# Fitting a minibinder to an FMN reductase surface

A surface that mixes exposed hydrophobic side chains, charges and a glycine-rich loop poses a chemical problem: a binder must cover the greasy parts without stranding polar groups away from water. Here that surface belonged to an NADPH-dependent FMN reductase family protein from the Terrabacteria group. All structures and binding changes below were computed, not measured.

Target sequence: MSKLNIGIILGSTRDGRVSPQVGEWVKKIADARGDANYEIVDIADYKLPLLGEADASEQAAKWNEKLNSLDGFVFIVQEYNHSITGALKNALDYAREAWNNKAAGIVSYGSVGGARAAEHLRGILGELSVADVRVHVALSLFTDFENYSVFKPADLHLTNLNGMLDQVLAWSGALKTLR

Starting minibinder: GYSDKEHIIMGRVNVEQMYWFPENGLDDENATMEGAVEALEKFANSPDFDEAAERVYEEDFKDDPDFTFEDVYDIAKQYLLDTADMLKEKIRRQ

In silico complex, binder last:
Amino acid sequence: MSKLNIGIILGSTRDGRVSPQVGEWVKKIADARGDANYEIVDIADYKLPLLGEADASEQAAKWNEKLNSLDGFVFIVQEYNHSITGALKNALDYAREAWNNKAAGIVSYGSVGGARAAEHLRGILGELSVADVRVHVALSLFTDFENYSVFKPADLHLTNLNGMLDQVLAWSGALKTLR
Amino acid sequence: GYSDKEHIIMGRVNVEQMYWFPENGLDDENATMEGAVEALEKFANSPDFDEAAERVYEEDFKDDPDFTFEDVYDIAKQYLLDTADMLKEKIRRQ
């Protein structure tokens, strides 16, 4: 049986974002496990205009093709004004069936962990038929970064991250039998 | 360094504490390191912490013989207070 393909989705696109550092940390830890194919999926690379404002057929096709190649997800989610970023919501809205019957884990961050963004994302994932796993990685801009910009995660997050990945692989593997 | 057991409890508390501080920890306009220190110390020394620690134990640890309530309670409290001390040092260095 071939390894599952897991997309580590970067959920912000602004200049100065820290999500690439978080995503690379997740990929480094995940790759060392040797149990799945892990890929950074940076929404910024897909140049998705706000849905409905322009002809985005090529961008949408590339986005959907990438999502269709994946068996599960890890969302890197910044809390922004009580919720997820507008960029992440837009990317979620550009696909429908490509999300279905896959599992996801959430790595959120904010001043004190990004809880509200994580909870809002879980609701959206339910609409998209994505099974969000219970184990959560919550990162604080106060304790897990230097100067709000240099990612230095506490060691306790390794336990949560590995537990989250265990569940993402188990659930994504089970859900793959439906696809 | 911390043991695997301590990291498991600390990881659970790290996520749960986001829901323990609704007045201070979830309001972006009031989320500061100074505010977090005050919230952490006040909560760790309050009866509300006792209830929160009981809930964490009951939900996630009571059926695992490797963990006692005292383990969960003591490690959770120390984690909150150690976090506050780390933030105090960061504030002093600014």
């Amino acid at each position: 049986m071939s390894k599952l393909n897991i997309g580590i989705i970067l959920g912000s696109t602004r200049d100065g974002r820290v999500s690439p550092q978080v995503g690379e940390w997740v990929k480094k830890i995940a790759d060392a496990r040797g149990d799945a194919n892990y890929e950074i999926v940076d929404i910024a690379d897909y140049k998705l205009p706000l849905l409905g404002e322009a002809d985005a057929s090529e961008q949408a096709a590339k986005w959907n093709e990438k999502l269709n190649s994946l068996d599960g997800f890890v969302f890197i989610v910044q809390e922004y004004n009580h919720s997820i970023t507008g960029a992440l919501k837009n990317a979620l809205d550009y696909a429908r069936e490509a999300w279905n019957n896959k599992a996801a884990g959430i790595v959120s961050y904010g001043s004190v962990g990004g809880a509200r963004a994580a909870e809002h994302l879980r609701g959206i994932l339910g609409e998209l038929s994505v099974a969000d796993v219970r184990v959560h990685v919550a990162l604080s801009l106060f304790t897990d970064f230097e100067n709000y910009s240099v990612f230095k995660p506490a060691d306790l997050h390794l336990t949560n991250l590995n537990g989250m990945l265990d569940q993402v692989l188990a659930w994504s593997g089970a859900l793959k039998t439906l696809r | 360094g911390y043991s695997d057991k301590e990291h498991i409890i600390m990881g659970r508390v790290n996520v749960e504490q986001m829901y323990w501080f609704p007045e201070n920890g979830l309001d972006d306009e009031n989320a500061t390191m100074e505010g977090a220190v005050e919230a952490l110390e006040k909560f760790a020394n309050s009866p509300d912490f006792d209830e929160a620690a009981e809930r964490v134990y009951e939900e996630d640890f009571k059926d695992d013989p490797d963990f006692t309530f005292e383990d969960v309670y003591d490690i959770a409290k120390q984690y909150l207070l150690d976090t506050a001390d780390m933030l105090k040092e960061k504030i002093r260095r600014q």

## 1. M10I and M18Q

M10I with M18Q gave a predicted loss against the start. Binder I10 still met target L156. Binder M18 had lain across target V112, G113, A115 and A138; glutamine hydrogen-bonded to the V112 backbone but gave up both alanines, perhaps a poor exchange of nonpolar contact for polar.

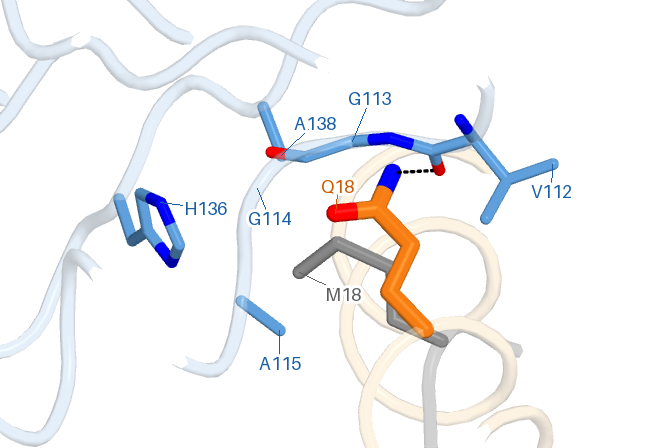
M18Q near target V112, G113, A115 and A138, with the old side chain gray, the new one orange and target residues blue. Dashes in these pictures mark polar contacts in a single prediction; the text goes by what most predictions agree on, which may be fewer bonds.

## 2. H7L, Y19F and P22V

Together, H7L, Y19F and P22V produced a predicted gain and became the best design so far. Binder L7 touched target D155 and L156. F19 gave up tyrosine's hydrogen bond to target E119 but added H136, and V22 reached target R116, where proline had made no lasting contact. Removing proline may also have steadied helix 1, though no mutation was tested alone.

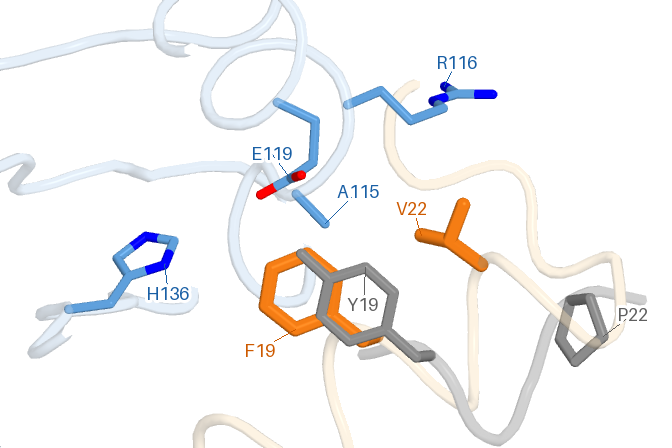
Y19F and P22V beside target A115, R116, E119 and H136.

## 3. V15L and L87Y

A large predicted loss followed V15L and L87Y. Each kept its target partners, H136 for L15, and F142 and T143 for Y87. However, binder F19 left H136 and A36 left F142, suggesting that the added bulk displaced neighbors.

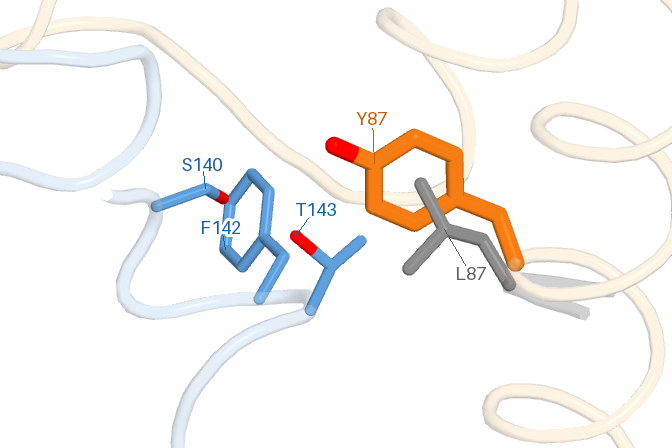
L87Y beside target S140, F142 and T143.

## 4. M18L, D28Y and K90Y

Combining M18L, D28Y and K90Y brought a large predicted loss. Binder D28 had hydrogen-bonded along the backbone of target S111 through G114, the kind of loop whose amides can cradle a carboxylate; tyrosine held none of it. Y90 lost lysine's bonds to the target F142 and F145 backbone, and L18 slipped off target A115 and A138.

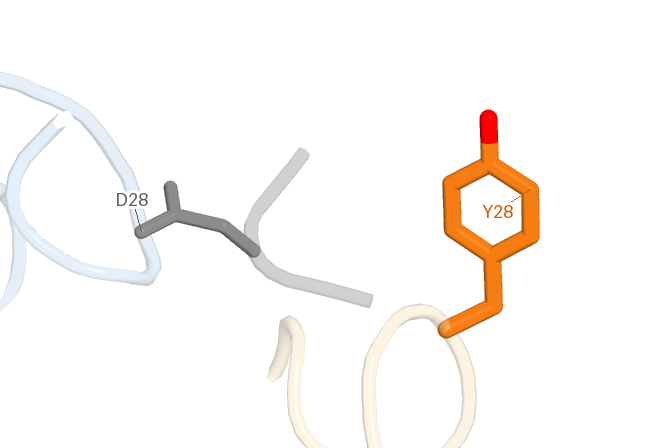
D28Y, with the old binder laid onto the new pose and no target residue close enough to draw.

## 5. D4E, G11L and F21V

With D4E, G11L and F21V, the predicted loss was large. Binder E4 remained peripheral and V21 still met target V112. L11 touched target L156 and N160 but lacked glycine's backbone hydrogen bond to N160. Binder L7, I8 and M10 each shed a contact, as though the new side chain wedged helix 1 away.

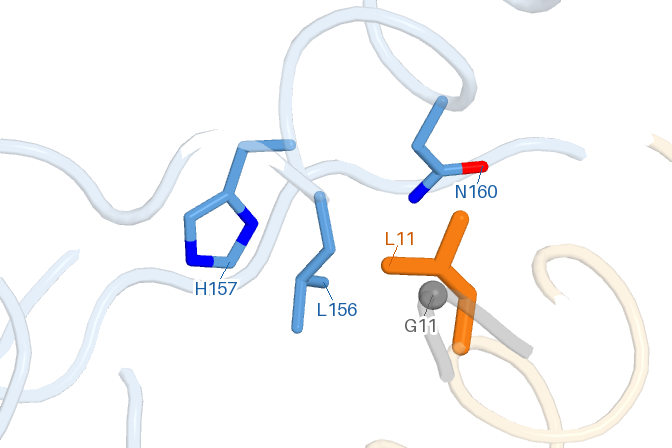
G11L facing target L156, H157 and N160.

## 6. V22F, D28S and M33F

V22F, D28S and M33F led to a large predicted loss. Binder F22 added target A115, and F33 stayed against target F142. S28 hydrogen-bonded to target R116 but abandoned the S111–G114 backbone, which a short, neutral hydroxyl probably could not hold as aspartate had.

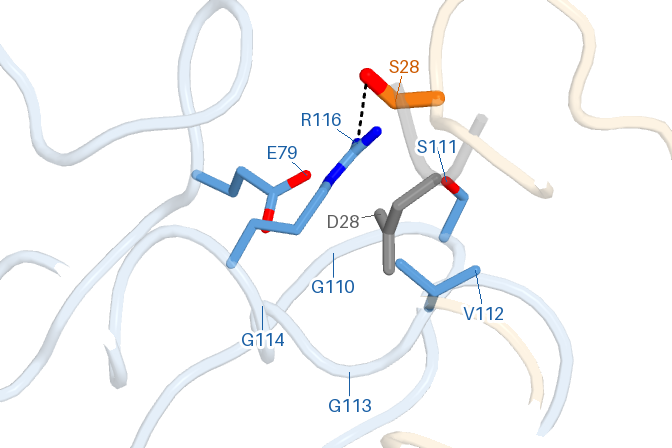
D28S near target E79, G110 through G114, and R116.

## 7. E29R, A31V and M33V

The design carrying E29R, A31V and M33V showed a large predicted loss. Binder E29 had touched target Y80 and bonded to the N81 backbone; arginine bonded to N81 differently and left Y80. V31 added target S111 and V112, while V33 kept F142. Binder D28 lost a bond to S111, so the loop may have been disturbed.

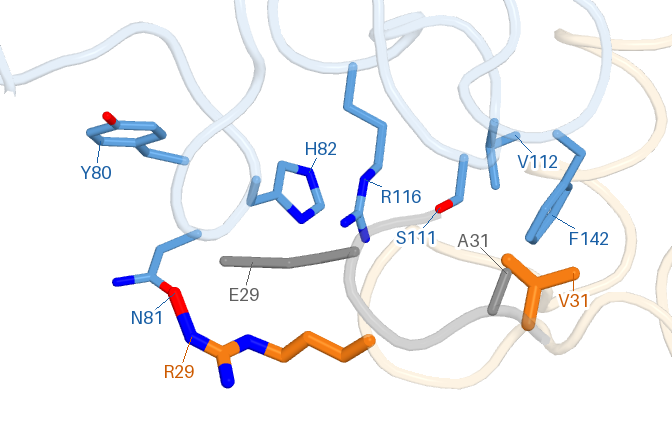
E29R and A31V near target Y80, N81, S111, V112 and F142.

## 8. I8R, E51K and L87I

I8R, E51K and L87I left predicted binding essentially unchanged and were not kept. Binder R8 only grazed target T159, which isoleucine had contacted, and position 51 stayed out of the interface. I87 retained target T143 but released F142, apparently a tolerable rearrangement.

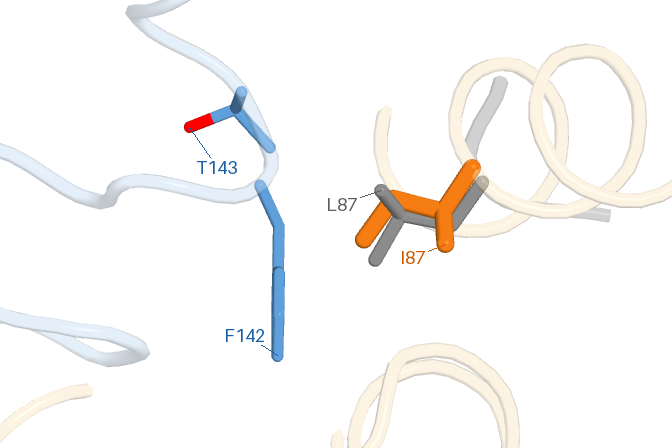
L87I beside target F142 and T143.

## 9. L7H and E54K

L7H and E54K yielded a predicted gain, making this the best design so far. The restored binder histidine kept target D155 and L156, lay against T159 and hydrogen-bonded to it, while its backbone bonded to N160. A ring with polar nitrogens plausibly suits this mixed patch. K54 made no persistent target contact, but an indirect contribution could not be excluded.

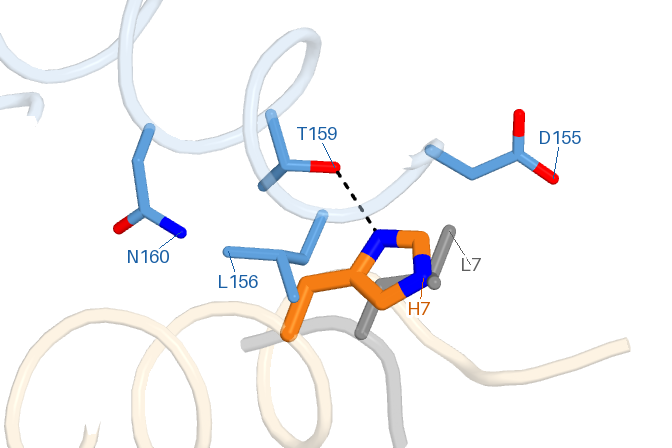
L7H among target D155, L156, T159 and N160.

## 10. F21D and K90Y

Introducing F21D and K90Y caused a large predicted loss. The binder could not be placed reliably, so the new contacts were unknown. The mutations put a charge where binder F21 had covered target V112 and removed the amine that had bonded to the target F142 and F145 backbone; either could have mattered.

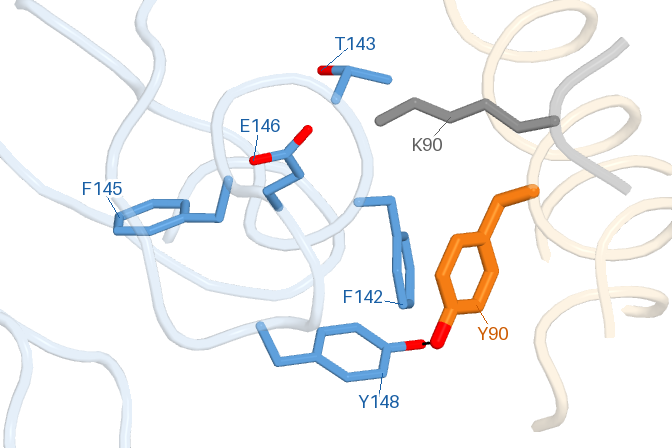
K90Y shown with target F142, T143, F145 and Y148.

## 11. L26V and K90R

After L26V and K90R, there was no clear predicted change, and neither was carried forward. The shorter binder V26 merely brushed target V112, where leucine had rested. R90 preserved the bonds to the target F142 and F145 backbone, consistent with either cationic donor serving those carbonyls.

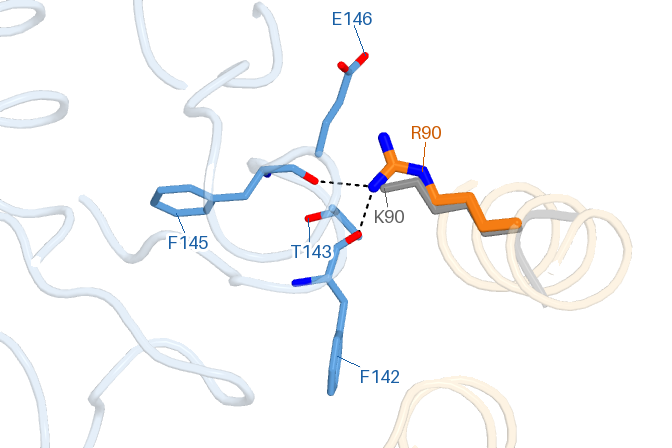
K90R beside target F142, T143, F145 and E146.

## 12. I8Y and D28Q

Pairing I8Y with D28Q resulted in a predicted loss. Binder position 8 was marginal before and after. Q28 removed the like-charge pairing with target E79 but also lost the backbone bonds to S111, V112 and G114, suggesting that those bonds outweighed the repulsion.

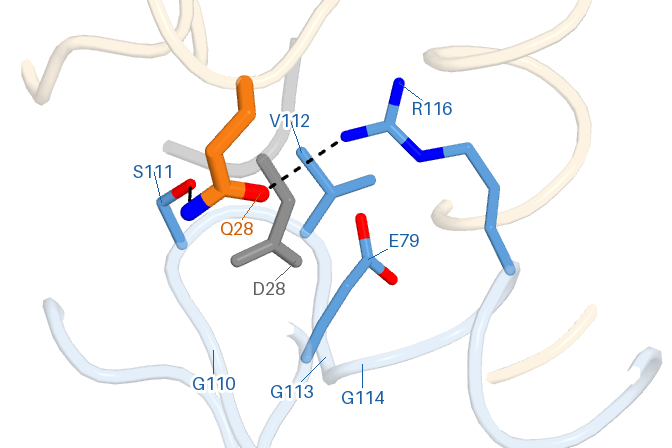
D28Q near target E79 and G110 through G114.

## 13. N14M, M33Q and Q94Y

For N14M, M33Q and Q94Y, the result was a large predicted loss. Binder M14 could not replace asparagine's hydrogen bond to the target A138 backbone, and Y94 lost a faint touch with target Y148. Q33 kept target F142 and bonded to Y148, which seemingly did not offset the missing A138 bond and the contacts lost by binder M10, V15 and D28.

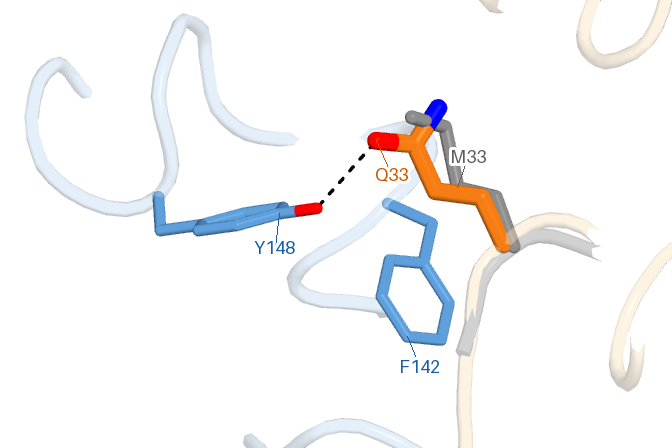
M33Q beside target F142 and Y148.

## 14. E29L and L87F

E29L plus L87F came out as a large predicted loss. Binder L29, lacking a polar side chain, lost the bond to the target N81 backbone, and neighboring D28 loosened from G110 and S111. F87 retained target F142 and T143, although a ring there may have been too bulky.

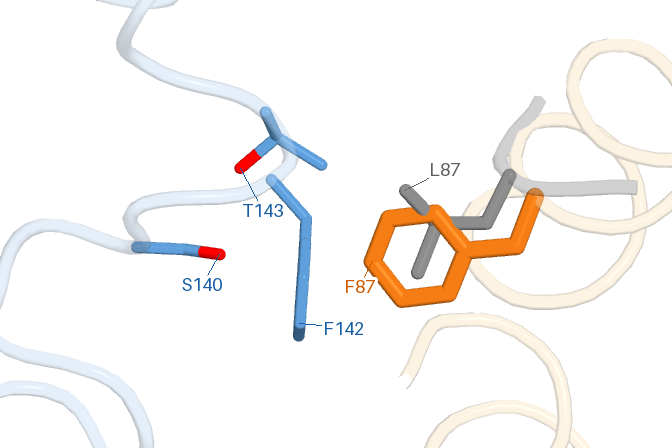
L87F beside target S140, F142 and T143.

## 15. H7Q, E59R and Q94D

The mutations H7Q, E59R and Q94D incurred a large predicted loss. Of histidine's partners, binder Q7 kept only target D155. R59 turned a salt bridge with target R134 into a like-charge encounter, and D94 lay clear of the target. Either of the first two changes could explain the decline.

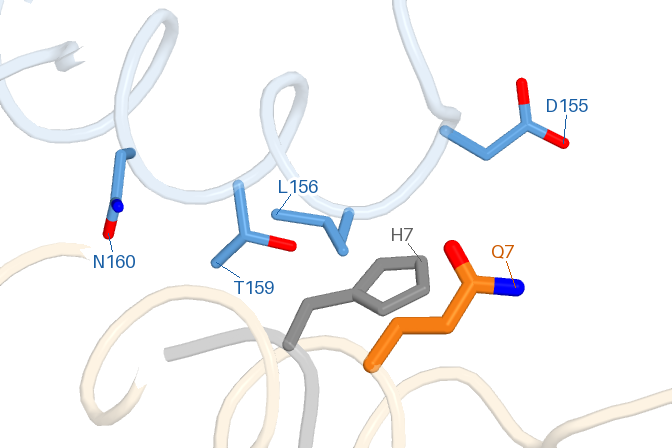
H7Q near target D155, L156, T159 and N160.

## What this target wants

The overall best was design 9, a large predicted gain over the start. With H7 restored, it differed only by Y19F, P22V and E54K.

Final sequence: GYSDKEHIIMGRVNVEQMFWFVENGLDDENATMEGAVEALEKFANSPDFDEAAKRVYEEDFKDDPDFTFEDVYDIAKQYLLDTADMLKEKIRRQ

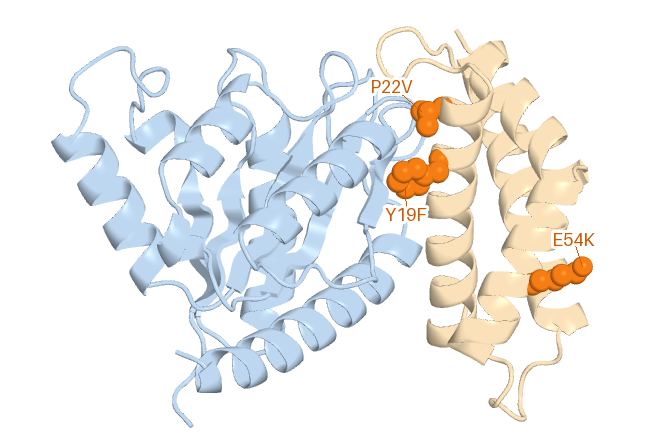
The final complex, with the target pale blue, the binder pale orange and side chains differing from the start as orange spheres.

Mutations always came in groups, so individual preferences remain inferences. Along binder helix 1, the predictions favor histidine at 7 against target D155 through N160, glycine at 11, and asparagine at 14 for the target A138 backbone. They also favor nonpolar M18, F19, F21 and V22 over the target's V112–E119 stretch.

In the binder loop, they favor aspartate at 28 for the target's S111–G114 backbone and glutamate at 29 for N81. Around target F142 and T143, they favor binder M33, an aliphatic residue at 87, and lysine or arginine at 90 to reach the backbone. Acidic binder residues at 59 and 60 complement target R134.

The predictions argue against replacing binder D28 or E29, placing rings at 87 or 90, charging position 21, or facing target R134 with another cation at 59.